Design review of a minibinder against the chemotaxis protein CheW

The target was the chemotaxis protein CheW from Gammaproteobacteria.

Target sequence: MMSEVNAYQALVELATRGETISIDLPSLDDTPTHWAGLGFNLLGQRFVSPMDEVAELMRMPQATRVPGVKDFVVGVGNVRGRLMAILDLDVYFGQASNRPRAQRRVLAYELEDRYMGFIIDESLGMQHFPSDTFEEDAGEVADMFMPFLRGSYRVAGIQWPVLSLEALAQDPNFETLAVAA

Starting binder sequence: SEELERLLFEGLEQVKNDAEMVRHFVRVAAVLLRQARAKARNEDDRFTVEVIEFNLYKAIKILKRLERQ

Modelled complex:
Amino acid sequence: MMSEVNAYQALVELATRGETISIDLPSLDDTPTHWAGLGFNLLGQRFVSPMDEVAELMRMPQATRVPGVKDFVVGVGNVRGRLMAILDLDVYFGQASNRPRAQRRVLAYELEDRYMGFIIDESLGMQHFPSDTFEEDAGEVADMFMPFLRGSYRVAGIQWPVLSLEALAQDPNFETLAVAA
Amino acid sequence: SEELERLLFEGLEQVKNDAEMVRHFVRVAAVLLRQARAKARNEDDRFTVEVIEFNLYKAIKILKRLERQ
């Protein structure tokens, strides 16, 4: 039972029994020896984006369609009182995903007055990598992603290409998609 | 309510500055995150946990930056 009423009682119980319950902060591997990013799937490819480039991790918001925009622009959503351009990366890269839209998640990117939401196929959560596993070669990744790749990291033998949301937002195709005033 | 009053009273007496209070609430949030993770039953629940973890990461990073100032 995920009752909000019980969350406060759990807080009181843990505070009174601290010696029998280990209370740890979530791992924050922001030291010089580790690098953190947000993992996700897009068109059958695994990526990780720098945590510093992700403003929000969220469910697909309600979006209002806007006439006269490129086909990958789903619409505009009101997110915490700000207008966010909702962008479908499956469409942008020229392919449709098998996943239902309701199961898709959004990575938000914010720079100055631009607030953009990139629809991804699946979130894989935060990922942590030893900094010394960085390689400039992103490995076997489809050519259409290459302009946006910033190397890769490796953990447990698995290579994670780094996809930069900043690089996506700076692509000329995204510069002209700003929400029509 | 007696346990609630004791906890609140102890928190006020132990914490003299905002940084210590923020650290306390972050630790509480971490406990709640652990409980939510244990109760996750499907992909949607797991995503909720991921969002909480994401926001806690951001908060801890800000806290650590403020402590260095």

All structures and effects on binding described here were computed, and none was tested by experiment.

Candidate 1. E43R/F47L changed the binder's third helix, where E43 formed a salt bridge with target R105 and F47 lay against target L57, M58, R59, R105 and S123. The predicted interaction was far weaker than that of the starting sequence, which remained the working design. No reliable bound structure emerged. Reversing a charge beside R105 or removing the aromatic ring could each have been responsible.

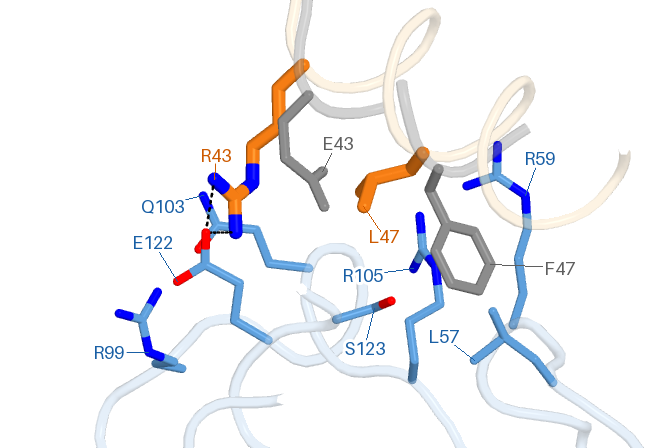
E43R/F47L near target L57, R59, R105 and S123, with old side chains in gray, new ones in orange and target residues in blue. Dashes in these pictures mark polar contacts in a single prediction; a bond that most other predictions lack is treated as absent in the text.

Candidate 2. F54Y added a hydroxyl to a third-helix ring that contacted target M51, V54, A55, E56 and L57. The variant's modelled binding underperformed the working design, and it was dropped. Y54 hydrogen-bonded to the backbone of target V54, A55 and E56, and the binder shifted. The new bonds may not have repaid the cost of taking a hydroxyl out of water and repositioning the helix.

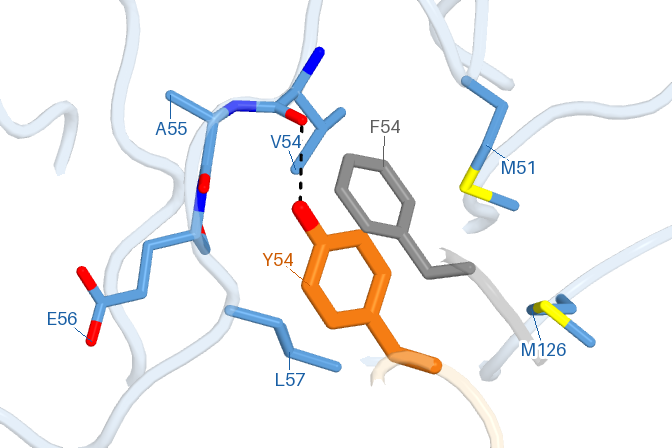
F54Y with target M51, V54, A55, E56 and L57.

Candidate 3. R6A/F47L shortened a first-helix arginine with no steady target contact and again replaced the ring beside target L57 through R59. The pair was predicted to destabilize the complex severely and was discarded. The binder could not be placed with confidence. Suspicion fell on F47L, shared with candidate 1, since leucine is hydrophobic but lacks phenylalanine's broad, flat face.

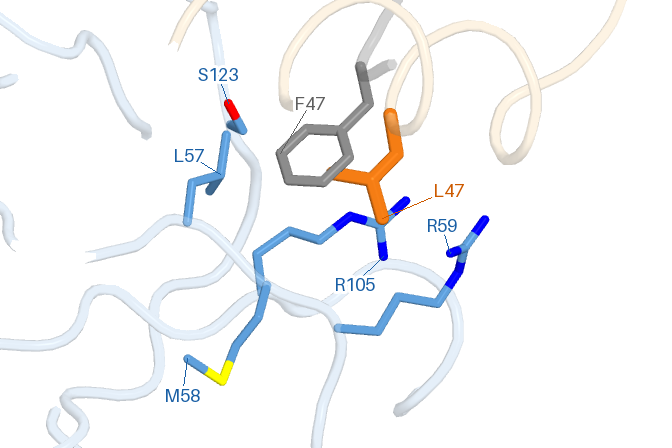
F47L with target L57, M58, R59, R105 and S123.

Candidate 4. E3R/A36M altered positions in the binder's first and second helices, neither in steady contact with the target. With both in place, the binder was expected to bind about as before, so the working design stood. The new side chains also stayed clear of the target, which probably explained the indifference, although the binder moved and its E53 lost touch with target M126.

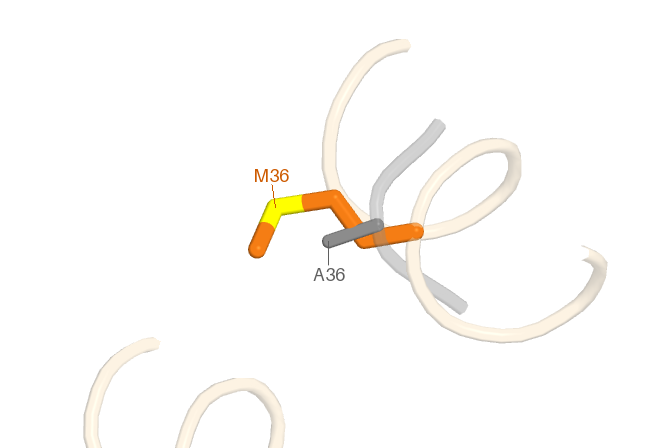
A36M, with the old binder laid onto the new pose and no target residue close enough to draw.

Candidate 5. F47K/T48I replaced the binder's F47 ring and its neighbor T48, which hydrogen-bonded to target R59. The computed interaction lost much of its strength, and neither substitution was kept. There was no dependable pose to inspect. Lysine would bring positive charge toward target R59 and R105, while isoleucine cannot make threonine's side-chain hydrogen bond, so either might have contributed.

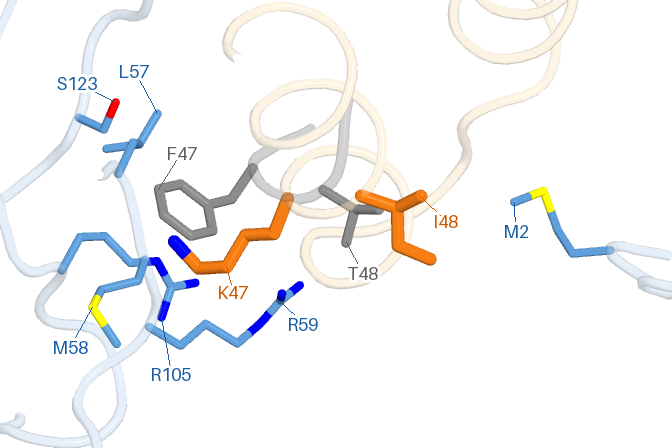
F47K/T48I laid onto the earlier design's pose, with target L57, M58, R59, R105 and S123.

Candidate 6. L4F/F47L enlarged a first-helix residue that had no steady target contact and exchanged the ring at the target's L57 to R59 stretch for leucine. Predicted binding fell far below that of the working design, which was retained. Again the binding mode was unresolved. F47L was never tested alone, but the same result with three different partners made it the likely cause.

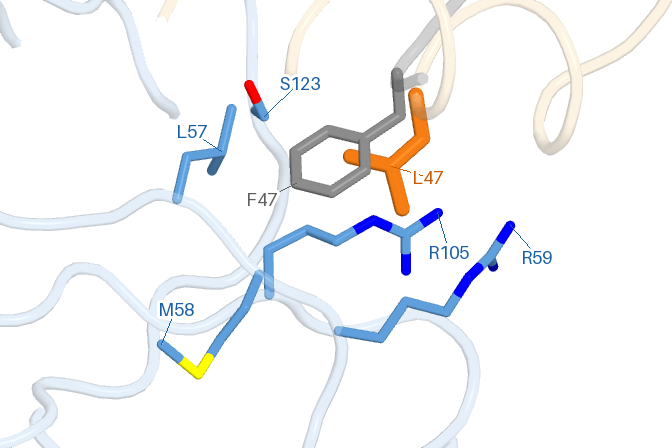
F47L with target L57, M58, R59, R105 and S123.

Candidate 7. Y57W enlarged a third-helix aromatic residue resting on target A36, M51 and M126. The substitution left the modelled stability of the complex essentially unchanged and was not taken forward. W57 met the same target residues despite a shift in pose. This hydrophobic patch apparently accepted either ring, with no need for the tyrosine hydroxyl and no reward for extra bulk.

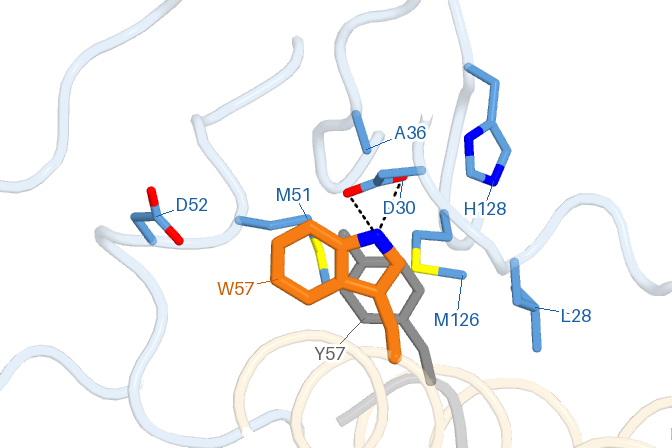
Y57W with target A36, M51, M126 and nearby residues.

Candidate 8. E43F replaced the binder glutamate that paired with target R105. Carrying this substitution, the binder was predicted to hold the target about as tightly as before, and the working design was kept. The pose shifted and F43 leaned on target Q103. The salt bridge seemed dispensable, or at least replaceable, which pointed further toward F47L as the problem in candidate 1.

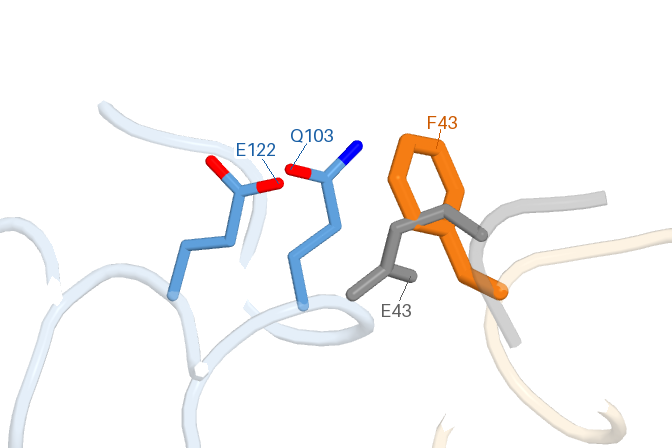
E43F with target Q103 and E122, the old binder laid onto the new pose.

Candidate 9. F47E put a carboxylate in place of the binder ring that contacted target L57, M58, R59, R105 and S123. The interaction was computed to weaken greatly, and the variant was set aside. It gave no credible bound arrangement. This single substitution isolated the importance of F47: even with target arginines nearby, a complementary charge apparently could not replace the aromatic surface.

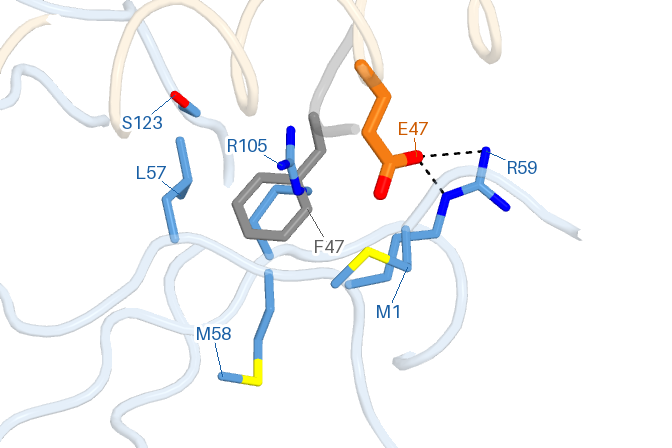
F47E with target L57, M58, R59, R105 and S123.

Candidate 10. L4E/E43M made the binder's noncontacting L4 acidic and removed the E43 charge that paired with target R105. Expected binding paralleled the working design, which stayed in place. Binder E4 made no steady contact, and M43 only grazed target R99, R105 and E122. The pose shifted, separating binder E53 from target M126. As with E43F, position 43 appeared able to do without its salt bridge.

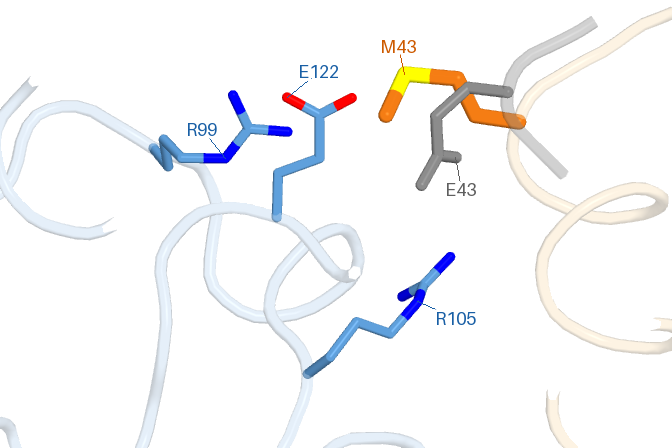
E43M with target R99, R105 and E122.

Candidate 11. V26W placed a large aromatic side chain in the binder's second helix, where valine had no steady target contact. It was predicted to stabilize the complex and became the working design. W26 made no steady contact either, but the pose changed. Binder L7 and L8 now met target A7 and L11, respectively, and binder Q14 hydrogen-bonded to the backbone of target Y8, while binder Y57 left target A36. The benefit was probably indirect, arising from a better fit against the target's N-terminal helix.

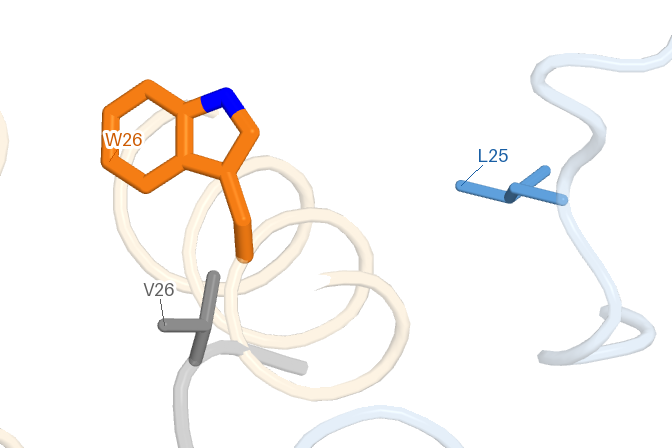
V26W with target L25.

Candidate 12. V28L lengthened a second-helix side chain that sat against target L11 and V12 in the new working design. With leucine there, the binder was modelled as binding more loosely, so valine stayed. Binder L28 merely brushed target V12. Binder L7 lost target A7 and L11, and the bond from binder Q14 to target Y8 disappeared, although binder Y57 regained target A36. The longer side chain seemed to disturb the close fit against the target helix.

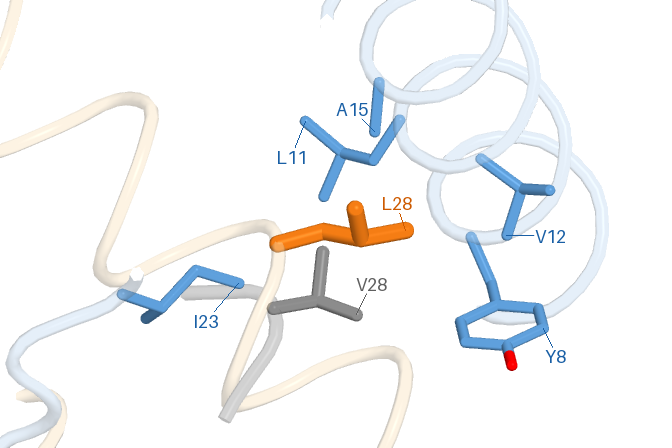
V28L with target Y8, L11, V12, A15 and I23.

Candidate 13. F47R introduced arginine at the binder position lying against target L57, M58, R59, R105 and S123. The predicted interaction lost a great deal of strength relative to the working design, and F47 was retained. No trustworthy pose was found. Repulsion from the target arginines may have contributed, but loss of the aromatic ring was the feature common to the leucine, lysine, glutamate and arginine variants.

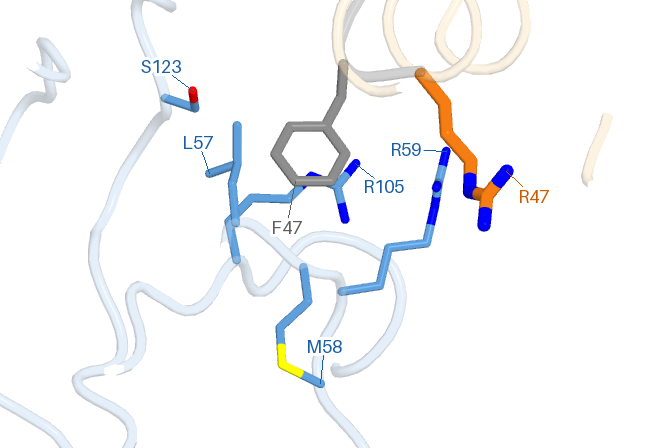
F47R laid onto the earlier design's pose, with target L57, M58, R59, R105 and S123.

Candidate 14. V51M lengthened a third-helix residue that touched target L57. Its computed binding underperformed the working design, and it was not adopted. Binder M51 still touched target L57, but the pose moved. Binder W26 and A30 reached target L25 and binder Y57 reached target A36, while binder L7 and L8 lost their hold on the target's N-terminal helix. The extra length probably forced an unfavorable repositioning.

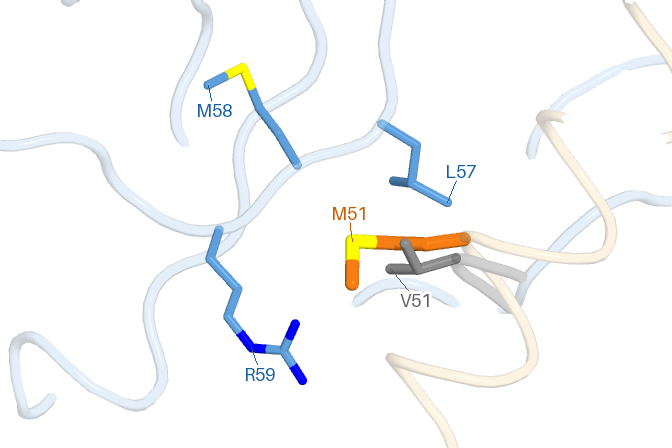
V51M with target L57, M58 and R59.

Candidate 15. E50Q/Y57Q changed two third-helix residues: E50 hydrogen-bonded to target S123 and lay against G125, and Y57 covered target M51 and M126. Together they were predicted to destabilize the complex greatly, and both were dropped. Q50 kept its contacts and added a bond to the S123 backbone, whereas Q57 retained only M126. Binder K58 and K61 now touched target M51, but K58 lost its bond to that residue's backbone, and binder V31 left target A15. Removing the ring was a plausible cause, though the lost charge at position 50 could not be excluded.

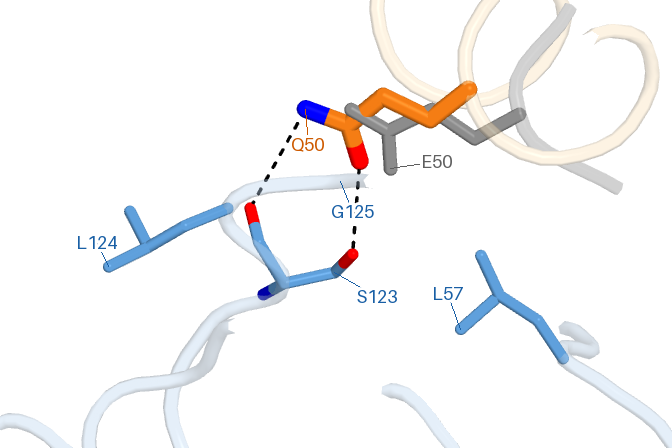
E50Q with target L57, S123, L124 and G125.

Candidate 16. D18N/H24R neutralized a binder loop residue with no steady target contact and replaced a second-helix histidine that hydrogen-bonded to target Y8. With this pair, the binder was expected to bind more tightly, and it became the working design, retaining V26W. N18 remained out of contact, while R24 lay against target Y8. Binder E2 and E5 also reached target R59, with E5 forming a salt bridge. These contacts may have supplied the gain, but neither substitution could be credited alone.

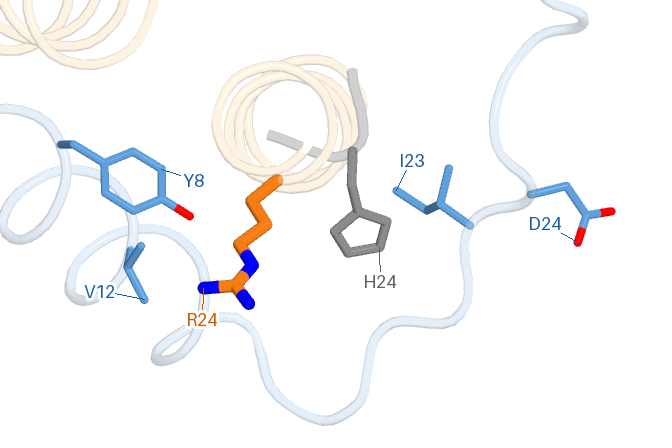
H24R with target Y8, V12, I23 and D24.

Candidate 17. Q14I replaced a first-helix glutamine that touched target N6 and A7 and hydrogen-bonded to the backbone of target A7 and Y8. The modelled interaction was far weaker than the working design's, so glutamine was kept. I14 contacted target E4 instead, the pose shifted, and binder E2 and E5 lost target R59. Isoleucine has no side-chain amide, and without those hydrogen bonds the first helix probably lost its anchor.

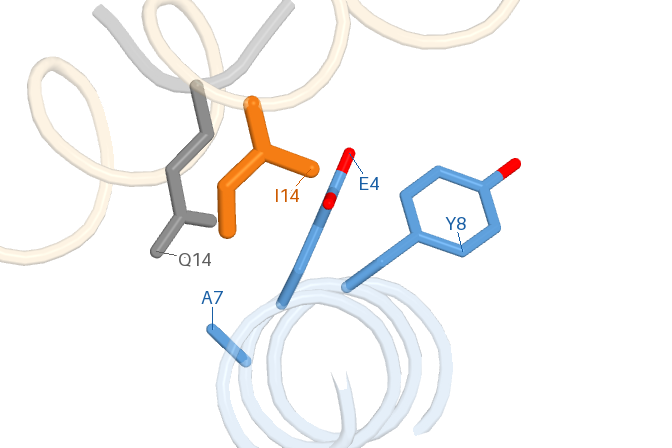
Q14I with target E4, A7 and Y8, the old binder laid onto the new pose.

The best design was candidate 16, carrying D18N/H24R/V26W. It had a confidently modelled interface and was predicted to bind far better than the start. In this complex, binder W26 did contact target L25 and P26.

Final binder sequence: SEELERLLFEGLEQVKNNAEMVRRFWRVAAVLLRQARAKARNEDDRFTVEVIEFNLYKAIKILKRLERQ

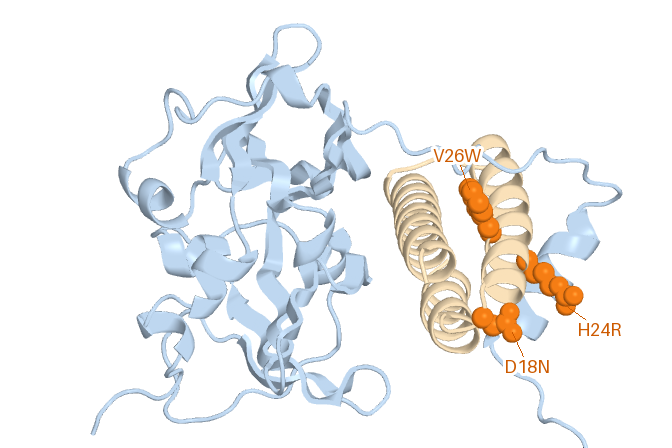
The whole final complex, with the target in pale blue, the binder in pale orange and side chains that differ from the start as orange spheres.

The predictions favored a binder that covered two regions of CheW. The first, centered on target M51 to R59 and S123 to M126, was met by the binder's third helix. It called for phenylalanine at binder position 47, compact valine at 51 and phenylalanine rather than tyrosine at 54. Either tyrosine or tryptophan served at 57, while position 43 tolerated loss of its charge. Binder D44 and T48 made polar contacts with target R59 in both the starting and final models, as did E50 with target S123, but none was tested alone.

The second region was the target's N-terminal helix. Here the predictions favored glutamine at binder position 14 to bond with the backbone of target A7 and Y8, and valine at 28 against target L11 and V12. Binder L7 and L8 added hydrophobic contact with target L11. Tryptophan at 26 appeared to help seat the binder, and N18 and R24 were supported only as a pair.

The predictions argued against giving up the ring at binder position 47, lengthening the valines at 28 and 51, removing the amide at 14, or combining E50Q with Y57Q. New hydrogen bonds alone did not ensure better predicted binding, and both gains came with added contacts away from the substituted residues.